# A nanobody against a Bacteroidota cell division protein

The starting design is a 125-residue nanobody (VHH) that sits mainly on the β-strands of its target, a cell division protein from Bacteroidota. All structures and binding changes here come from computation, and none is measured.

Target: MPIIHLETLINADKETVFDIARSIDLHQISTAHTNETAVAGKTSGLIELNESVTWEAKHFGIVQRLSSKITEMKSPDYFVDEMVFGAFKSFRHEHIFEANEADTLMTDVFNYVSPLGVLGKLANVLFLNRYVTDLLVQRNKILKEHAERKQGLFNF

Starting design: EVQLLESGGGEVQPGGSLRLSCAASGFSFRPAYMSWYRQAPGKQREWVSTINFNGKGTYAESVKGRFTISRDNAKNTLYLQMSSLRAEDTAVYYCAKYYSVVGVFQPPNDDGLYWGQGTLVTVKP

This is the structural model for those sequences.
Amino acid sequence: MPIIHLETLINADKETVFDIARSIDLHQISTAHTNETAVAGKTSGLIELNESVTWEAKHFGIVQRLSSKITEMKSPDYFVDEMVFGAFKSFRHEHIFEANEADTLMTDVFNYVSPLGVLGKLANVLFLNRYVTDLLVQRNKILKEHAERKQGLFNF
Amino acid sequence: EVQLLESGGGEVQPGGSLRLSCAASGFSFRPAYMSWYRQAPGKQREWVSTINFNGKGTYAESVKGRFTISRDNAKNTLYLQMSSLRAEDTAVYYCAKYYSVVGVFQPPNDDGLYWGQGTLVTVKP
């Protein structure tokens, strides 16, 4: 069972990072290179517990839809989204926030089941795991930049 | 530096029980997925159990109902309670953590788990 585990140290308070991490608007900006657009469900603002969003994006030259729902949330400590439908067989994405003095340690744990049995395992090792990891790393770079910019304005 | 230190192995009779511990340091323990793996002599290392940040465990079919994974986040310690032990459970048991990247950058490698040194469990024939 593939698990992607990322840690990102962000120079912003936990509440700021938490809200930016669940922003539908920022997510669209952070994934603009795939033309990801919220097309159904919560299409703007901050997503809340039990809300869902459907994303339409281009992956591997094909426009695909993926829908996820917030299944757990304890603000500002963590939230979890899980797939409703999409290209995976299933996934669970955990977003965990811990204060570290003036910084926040944001942990992403993305746990998924590949869409293909034996071939999915091979594709996962050679391609899909890396592809999803790169998407999450890029998202987290942009999230960090926005959170730190917002925090800097607040501290003035 | 990530450090994982397993303990609690030993010899038991069939049907007996053991509790394994793994003392963890060098990383943020609370959000980490933690796992147990085992390796019998001459065999490949196999997955036994994984626990998420909220304490929910998942298990290999061969141990389901007999083994219980747990964690104590205040002590940075992972546990494996083993009961109804069988000869086929004889193995070196390893504590494992998924490695992570600090900061926002692409990780330099591609895998991966950090491993402890292991603790031997022997179930007598």

Numbering is sequential along each chain and follows no antibody scheme. In the binder's CDR1, S28 hydrogen-bonds to target E98, and R30 forms a salt bridge with it. Binder P31 rests on target I96, E98 and T107, while binder Y33 lies against target I3, E94 and V109 and hydrogen-bonds to E94.

In CDR2, F53 covers target Y78, E94 and I96, and N54 hydrogen-bonds to target E72. In CDR3, Y98 meets target I3, S100 meets target H5 and E7, and V104 reaches target K141 and K144. The backbones of binder V101 and G103 pair with that of target E7.

Each round alters the parent, meaning the best design so far.

## Round 1: Y to K at position 99, V to G at position 102

Adding these substitutions is predicted to tighten binding. Before and after, binder position 99 only grazes target H5, and position 102 only grazes target E7. The differences lie nearby: binder S100 gains a hydrogen bond to target H5, binder F105 settles against target R130, and binder G103 loses its backbone bond. Glycine's flexibility may let the loop rearrange, though either substitution could be responsible. This variant becomes the parent.

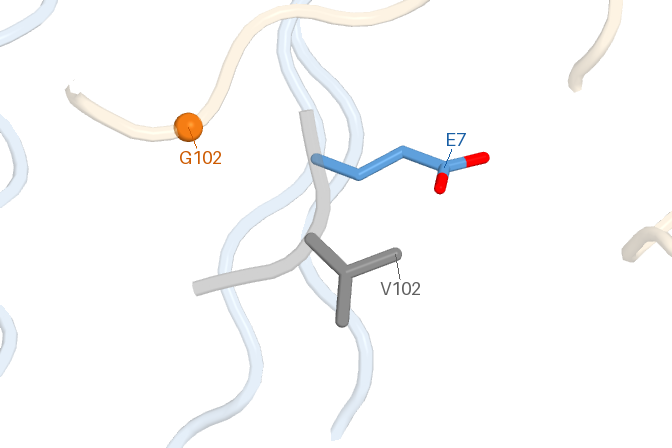
V to G at position 102, with the old binder laid onto the new pose, shows the old residue in gray, the new in orange and target E7 in blue. Only one of the repeated predictions is pictured each time, with dashes for its possible hydrogen bonds; a bond that most other predictions lack is treated as absent in the text.

## Round 2: S to R at position 28, P to G at position 31

With this pair built in, the target is expected to find a far looser partner. In the parent, S28 bonds to target E98, and P31 fits against target I96, E98 and T107. The variant cannot be placed reliably, so its contacts are unknown. Losing proline's ring plausibly costs both packing and loop rigidity. The parent stays.

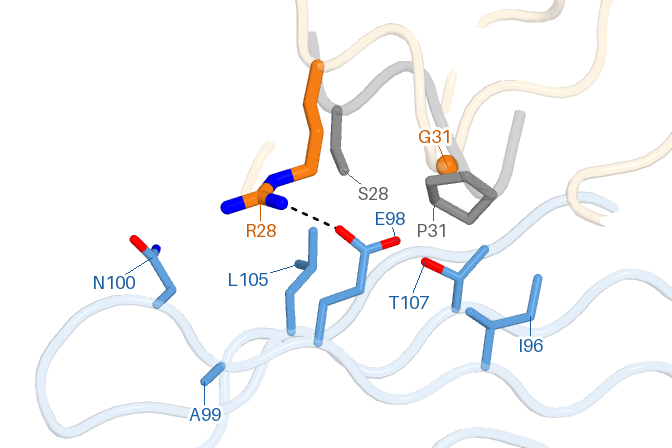
P to G at position 31 and S to R at position 28 appear with target I96, E98, N100, L105 and T107.

## Round 3: V to F at position 101, P to Y at position 108

The prediction flags a possible affinity loss. The parent's V101 now pairs with the backbone of target H5 and touches L6, whereas F101 pairs with target E7. Binder Y108 adds a hydrogen bond to target N129, where proline had no lasting contact. That bond may not repay the altered backbone pairing. Neither substitution is kept.

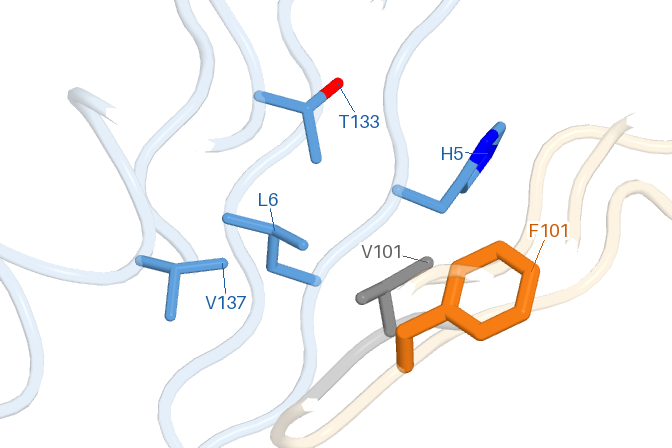
V to F at position 101 appears with target H5, L6, T133 and V137.

## Round 4: A to L at position 32, S to Y at position 100

These substitutions are predicted to weaken binding greatly. In the parent, A32 brushes target H5, while S100 bonds to H5 and lies against it and target E7. No dependable pose emerges for the variant. Both replacements are bulkier, so crowding is a reasonable guess. The parent stands.

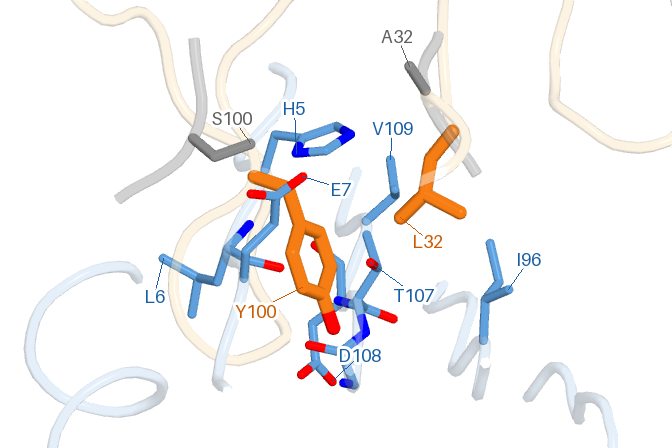
S to Y at position 100 and A to L at position 32 are laid onto the parent's pose near target H5, E7, T107 and V109.

## Round 5: A to S at position 32, N to E at position 52

If these go in, the target is expected to find a looser partner. The parent's A32 and N52 make only glancing contact, the first with target H5 and the second with target R92 and E94. The variant's placement is uncertain, but a new carboxylate near target E94 could be repelled. The pair is dropped.

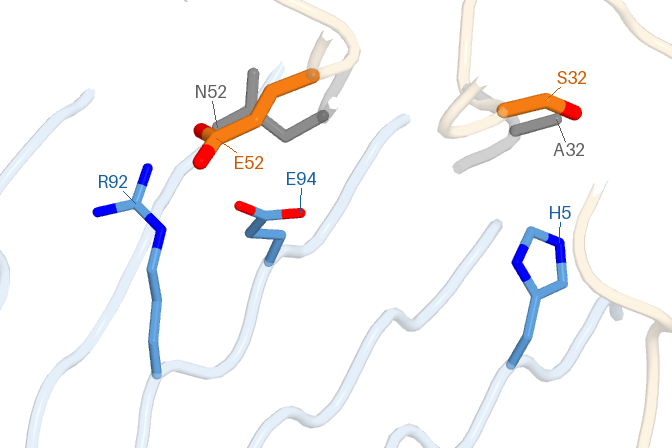
N to E at position 52 and A to S at position 32 appear with target H5, R92 and E94.

## Round 6: N to Q at position 54, Q to D at position 106

The computation points to a possible affinity gain. Binder Q54 keeps asparagine's hydrogen bond to target E72 and adds bonds to target Y78 and R92, probably because its amide reaches farther. Binder position 106 has no steady contact either way, although an indirect contribution remains possible. Elsewhere, binder Y33 gains contact with target H5, while the S100 bond and F105 contact from round 1 disappear. Both substitutions carry forward.

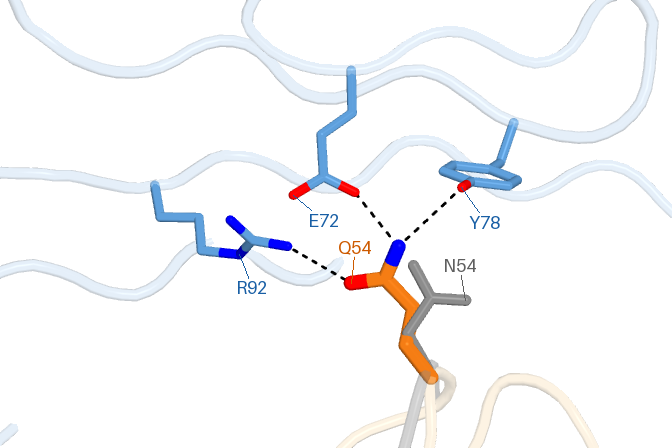
N to Q at position 54 appears with target E72, Y78 and R92.

## Round 7: Q to Y at position 54, V to T at position 104

Adding this pair should make predicted binding much weaker. Binder Y54 still bonds to target E72 and R92 and lies against E72 and Y78, but the hydrogen bond to Y78 is gone. Binder T104 gives up valine's faint contact with target R130 and T133. Binder K56 also comes close to the like-charged target R92, while binder S28 and Y33 lose their respective contacts with target E98 and I3. The larger ring may be nudging the binder out of place. The parent is retained.

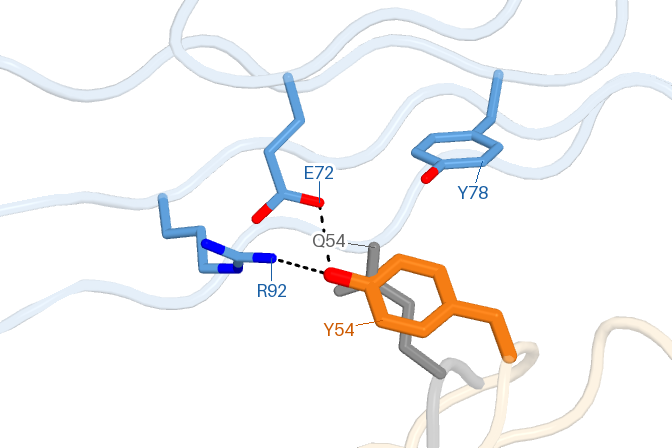
Q to Y at position 54 appears with target E72, Y78 and R92.

## Round 8: Q to G at position 54, D to E at position 106

With these changes, the binder is modelled as a looser partner. Glycine gives up Q54's hydrogen bonds to target E72, Y78 and R92. Binder E106, unlike D106, touches target M1 and bonds to its backbone. Chain ends are often mobile, so this may be poor compensation. The parent is unchanged.

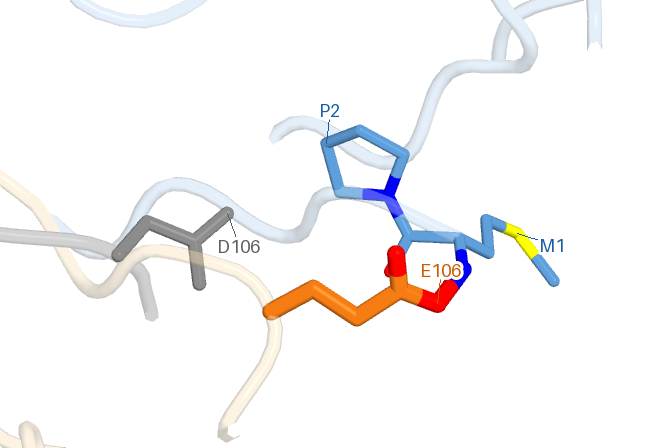
D to E at position 106 appears with target M1 and P2, with the old binder laid onto the new pose.

## Round 9: F to R at position 53, D to S at position 106

The prediction flags a possible large loss of affinity. The parent's F53 covers target Y78, E94 and I96, while its D106 holds nothing steadily. The variant has no trustworthy pose. Putting a flexible, charged side chain on a largely nonpolar patch is the likelier cause. Neither change is kept.

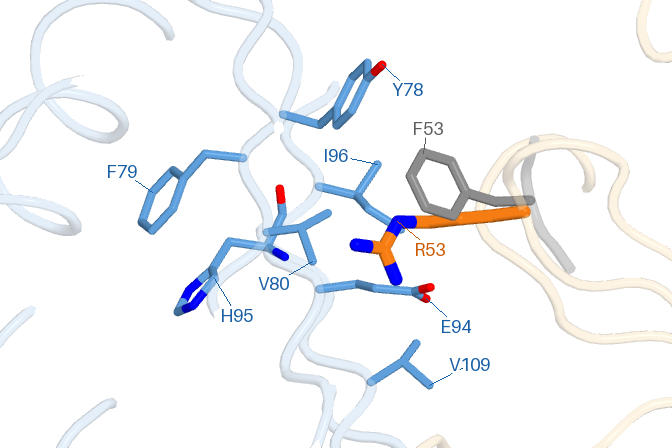
F to R at position 53 is laid onto the parent's pose near target Y78, E94, I96 and V109.

## Round 10: F to L at position 53, P to L at position 108

These substitutions are expected to make binding far weaker. Again the variant cannot be placed with confidence. Binder P108 had no stable contact, so suspicion falls on position 53, where leucine is hydrophobic but offers target Y78 and I96 no flat ring. Losing proline could also alter CDR3's shape. The parent stays.

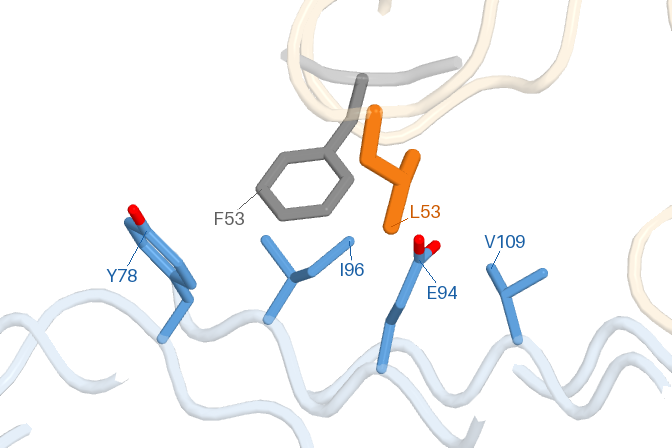
F to L at position 53 is laid onto the parent's pose near target Y78, E94, I96 and V109.

## Round 11: P to K at position 31, Y to S at position 33

If both are introduced, the target is predicted to find a much looser partner. The parent's P31 covers target I96, E98 and T107, and its Y33 spans target I3, H5, E94 and V109, bonding to E94. The new contacts cannot be assigned, but removing both rings presumably strips away much of CDR1's fit. The pair is set aside.

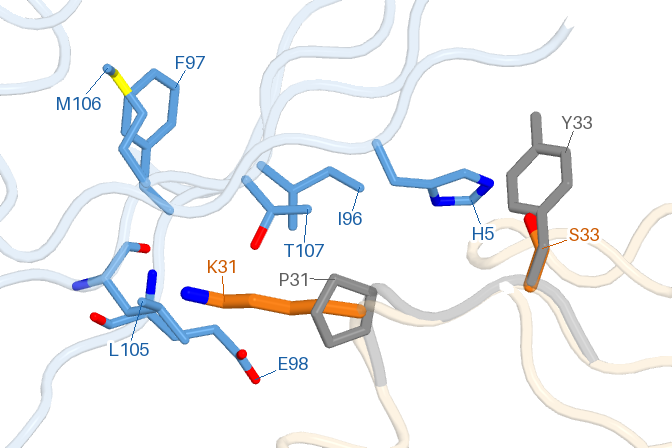
Y to S at position 33 and P to K at position 31 are laid onto the parent's pose near target H5, I96, E98 and T107.

## Round 12: Q to R at position 54, V to T at position 101

The computation signals a possible steep drop in affinity. Binder R54 forms a salt bridge with target E72 and both touches and bonds to Y78, but lacks glutamine's bond to target R92. Binder T101 bonds to the backbone of target H5, where valine by now only skimmed H5, L6 and E7. The pose shifts. These mostly attractive contacts do not explain the result, though placing arginine near target R92 may carry a cost. The parent stands.

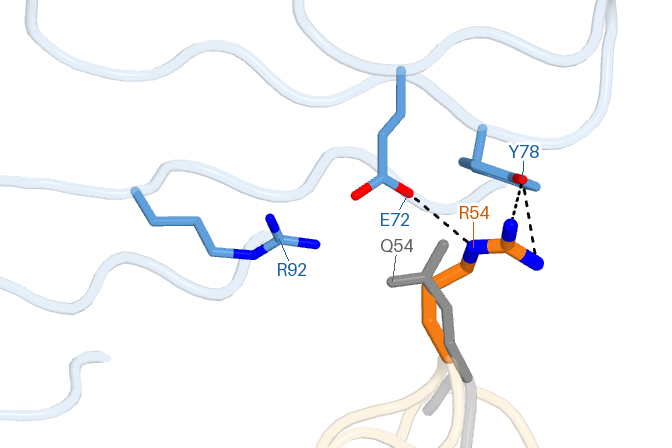
Q to R at position 54 appears with target E72, Y78 and R92.

## Round 13: Q to G at position 54, V to T at position 101

Adding this pair is predicted to weaken binding sharply. No reliable pose results, but glycine cannot supply Q54's side-chain bonds. Round 8 also had G54 and fared less badly, which hints that replacing the lightly engaged V101 with threonine adds a penalty. Those variants also differ at position 106, so the comparison is imperfect. The parent remains.

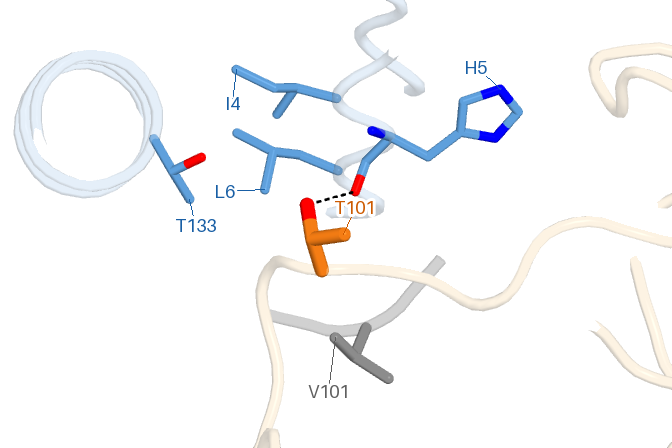
V to T at position 101 appears with target I4, H5, L6 and T133.

## Round 14: S to I at position 28, V to Q at position 101

With these built in, the target is expected to find a far tighter partner. Binder I28 trades serine's hydrogen bond for packing against target E98, N100 and L105. Binder Q101 replaces valine's light touch by lying against target I4 and bonding to the H5 backbone through both main chain and side chain.

The pose shifts, giving binder K97 a salt bridge with target E7 and binder S100 a bond to the E7 backbone. Binder Y33 leaves target I3, and binder Q54 loses its bond to target R92. Broader packing in CDR1 and firmer strand pairing in CDR3 may both help, but their shares cannot be separated. This variant becomes the parent.

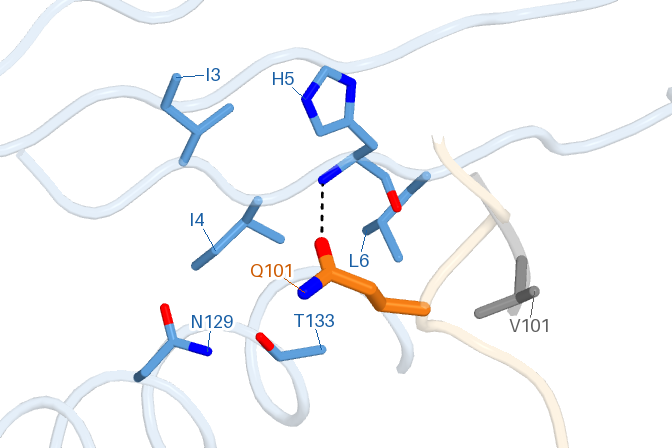
V to Q at position 101 appears with target I3, I4, H5, L6, N129 and T133.

## Round 15: F to H at position 53, Y to Q at position 98

The prediction flags a possible major loss of affinity. Binder H53 keeps phenylalanine's contacts with target Y78 and I96 but loses E94. Binder Q98 rests on target H5, as the parent's Y98 does. Such modest changes hardly explain the size of the drop, though smaller, more polar side chains may bury the surface less well. Neither is kept.

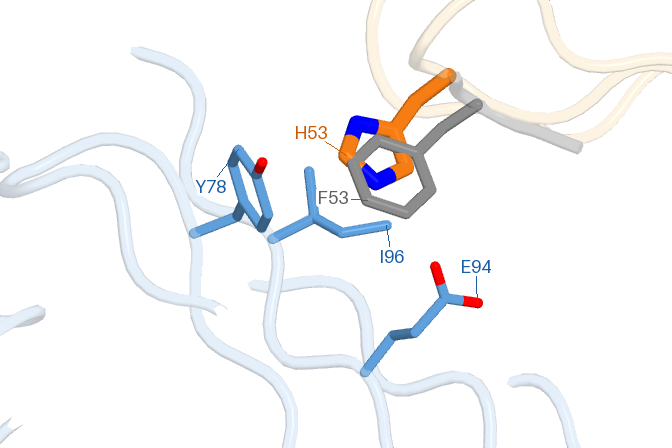
F to H at position 53 appears with target Y78, E94 and I96.

## The final design

The round 14 variant is best overall. It combines the substitutions of rounds 1, 6 and 14, has a confidently modelled interface and is predicted to bind far better than the start.

Final design: EVQLLESGGGEVQPGGSLRLSCAASGFIFRPAYMSWYRQAPGKQREWVSTINFQGKGTYAESVKGRFTISRDNAKNTLYLQMSSLRAEDTAVYYCAKYKSQGGVFDPPNDDGLYWGQGTLVTVKP

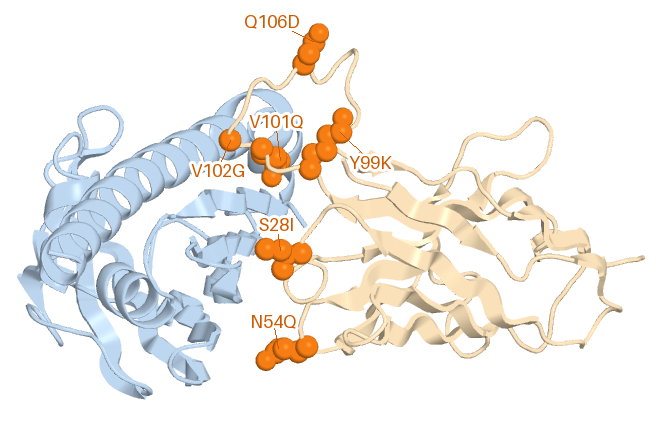
The whole final complex shows the target in pale blue, the binder in pale orange and the side chains that differ from the start as orange spheres.

## What this target wants from a binder

The predictions favor rings on the target's sheet: binder P31 on target I96 and E98, binder Y33 on target H5 and V109 with a bond to E94, and binder F53 on target Y78, E94 and I96. Beside them, they favor a hydrophobic I28 near target L105, a positive R30 at target E98, and the long neutral amide of Q54 at target E72 and Y78. CDR3 does best following the target strand from I4 to E7, with Y98 packing against it, S100 and Q101 bonding to its backbone, and K97 pairing with E7.

Because substitutions come in pairs, the warnings are inferences. The predictions disfavor replacing binder P31, Y33 or F53, adding bulk at positions 32 and 100, placing an acid at 52, using glycine, tyrosine or arginine at 54, and using phenylalanine or threonine at 101. New outlying contacts from binder positions 106 and 108 do not appear to offset losses on the sheet.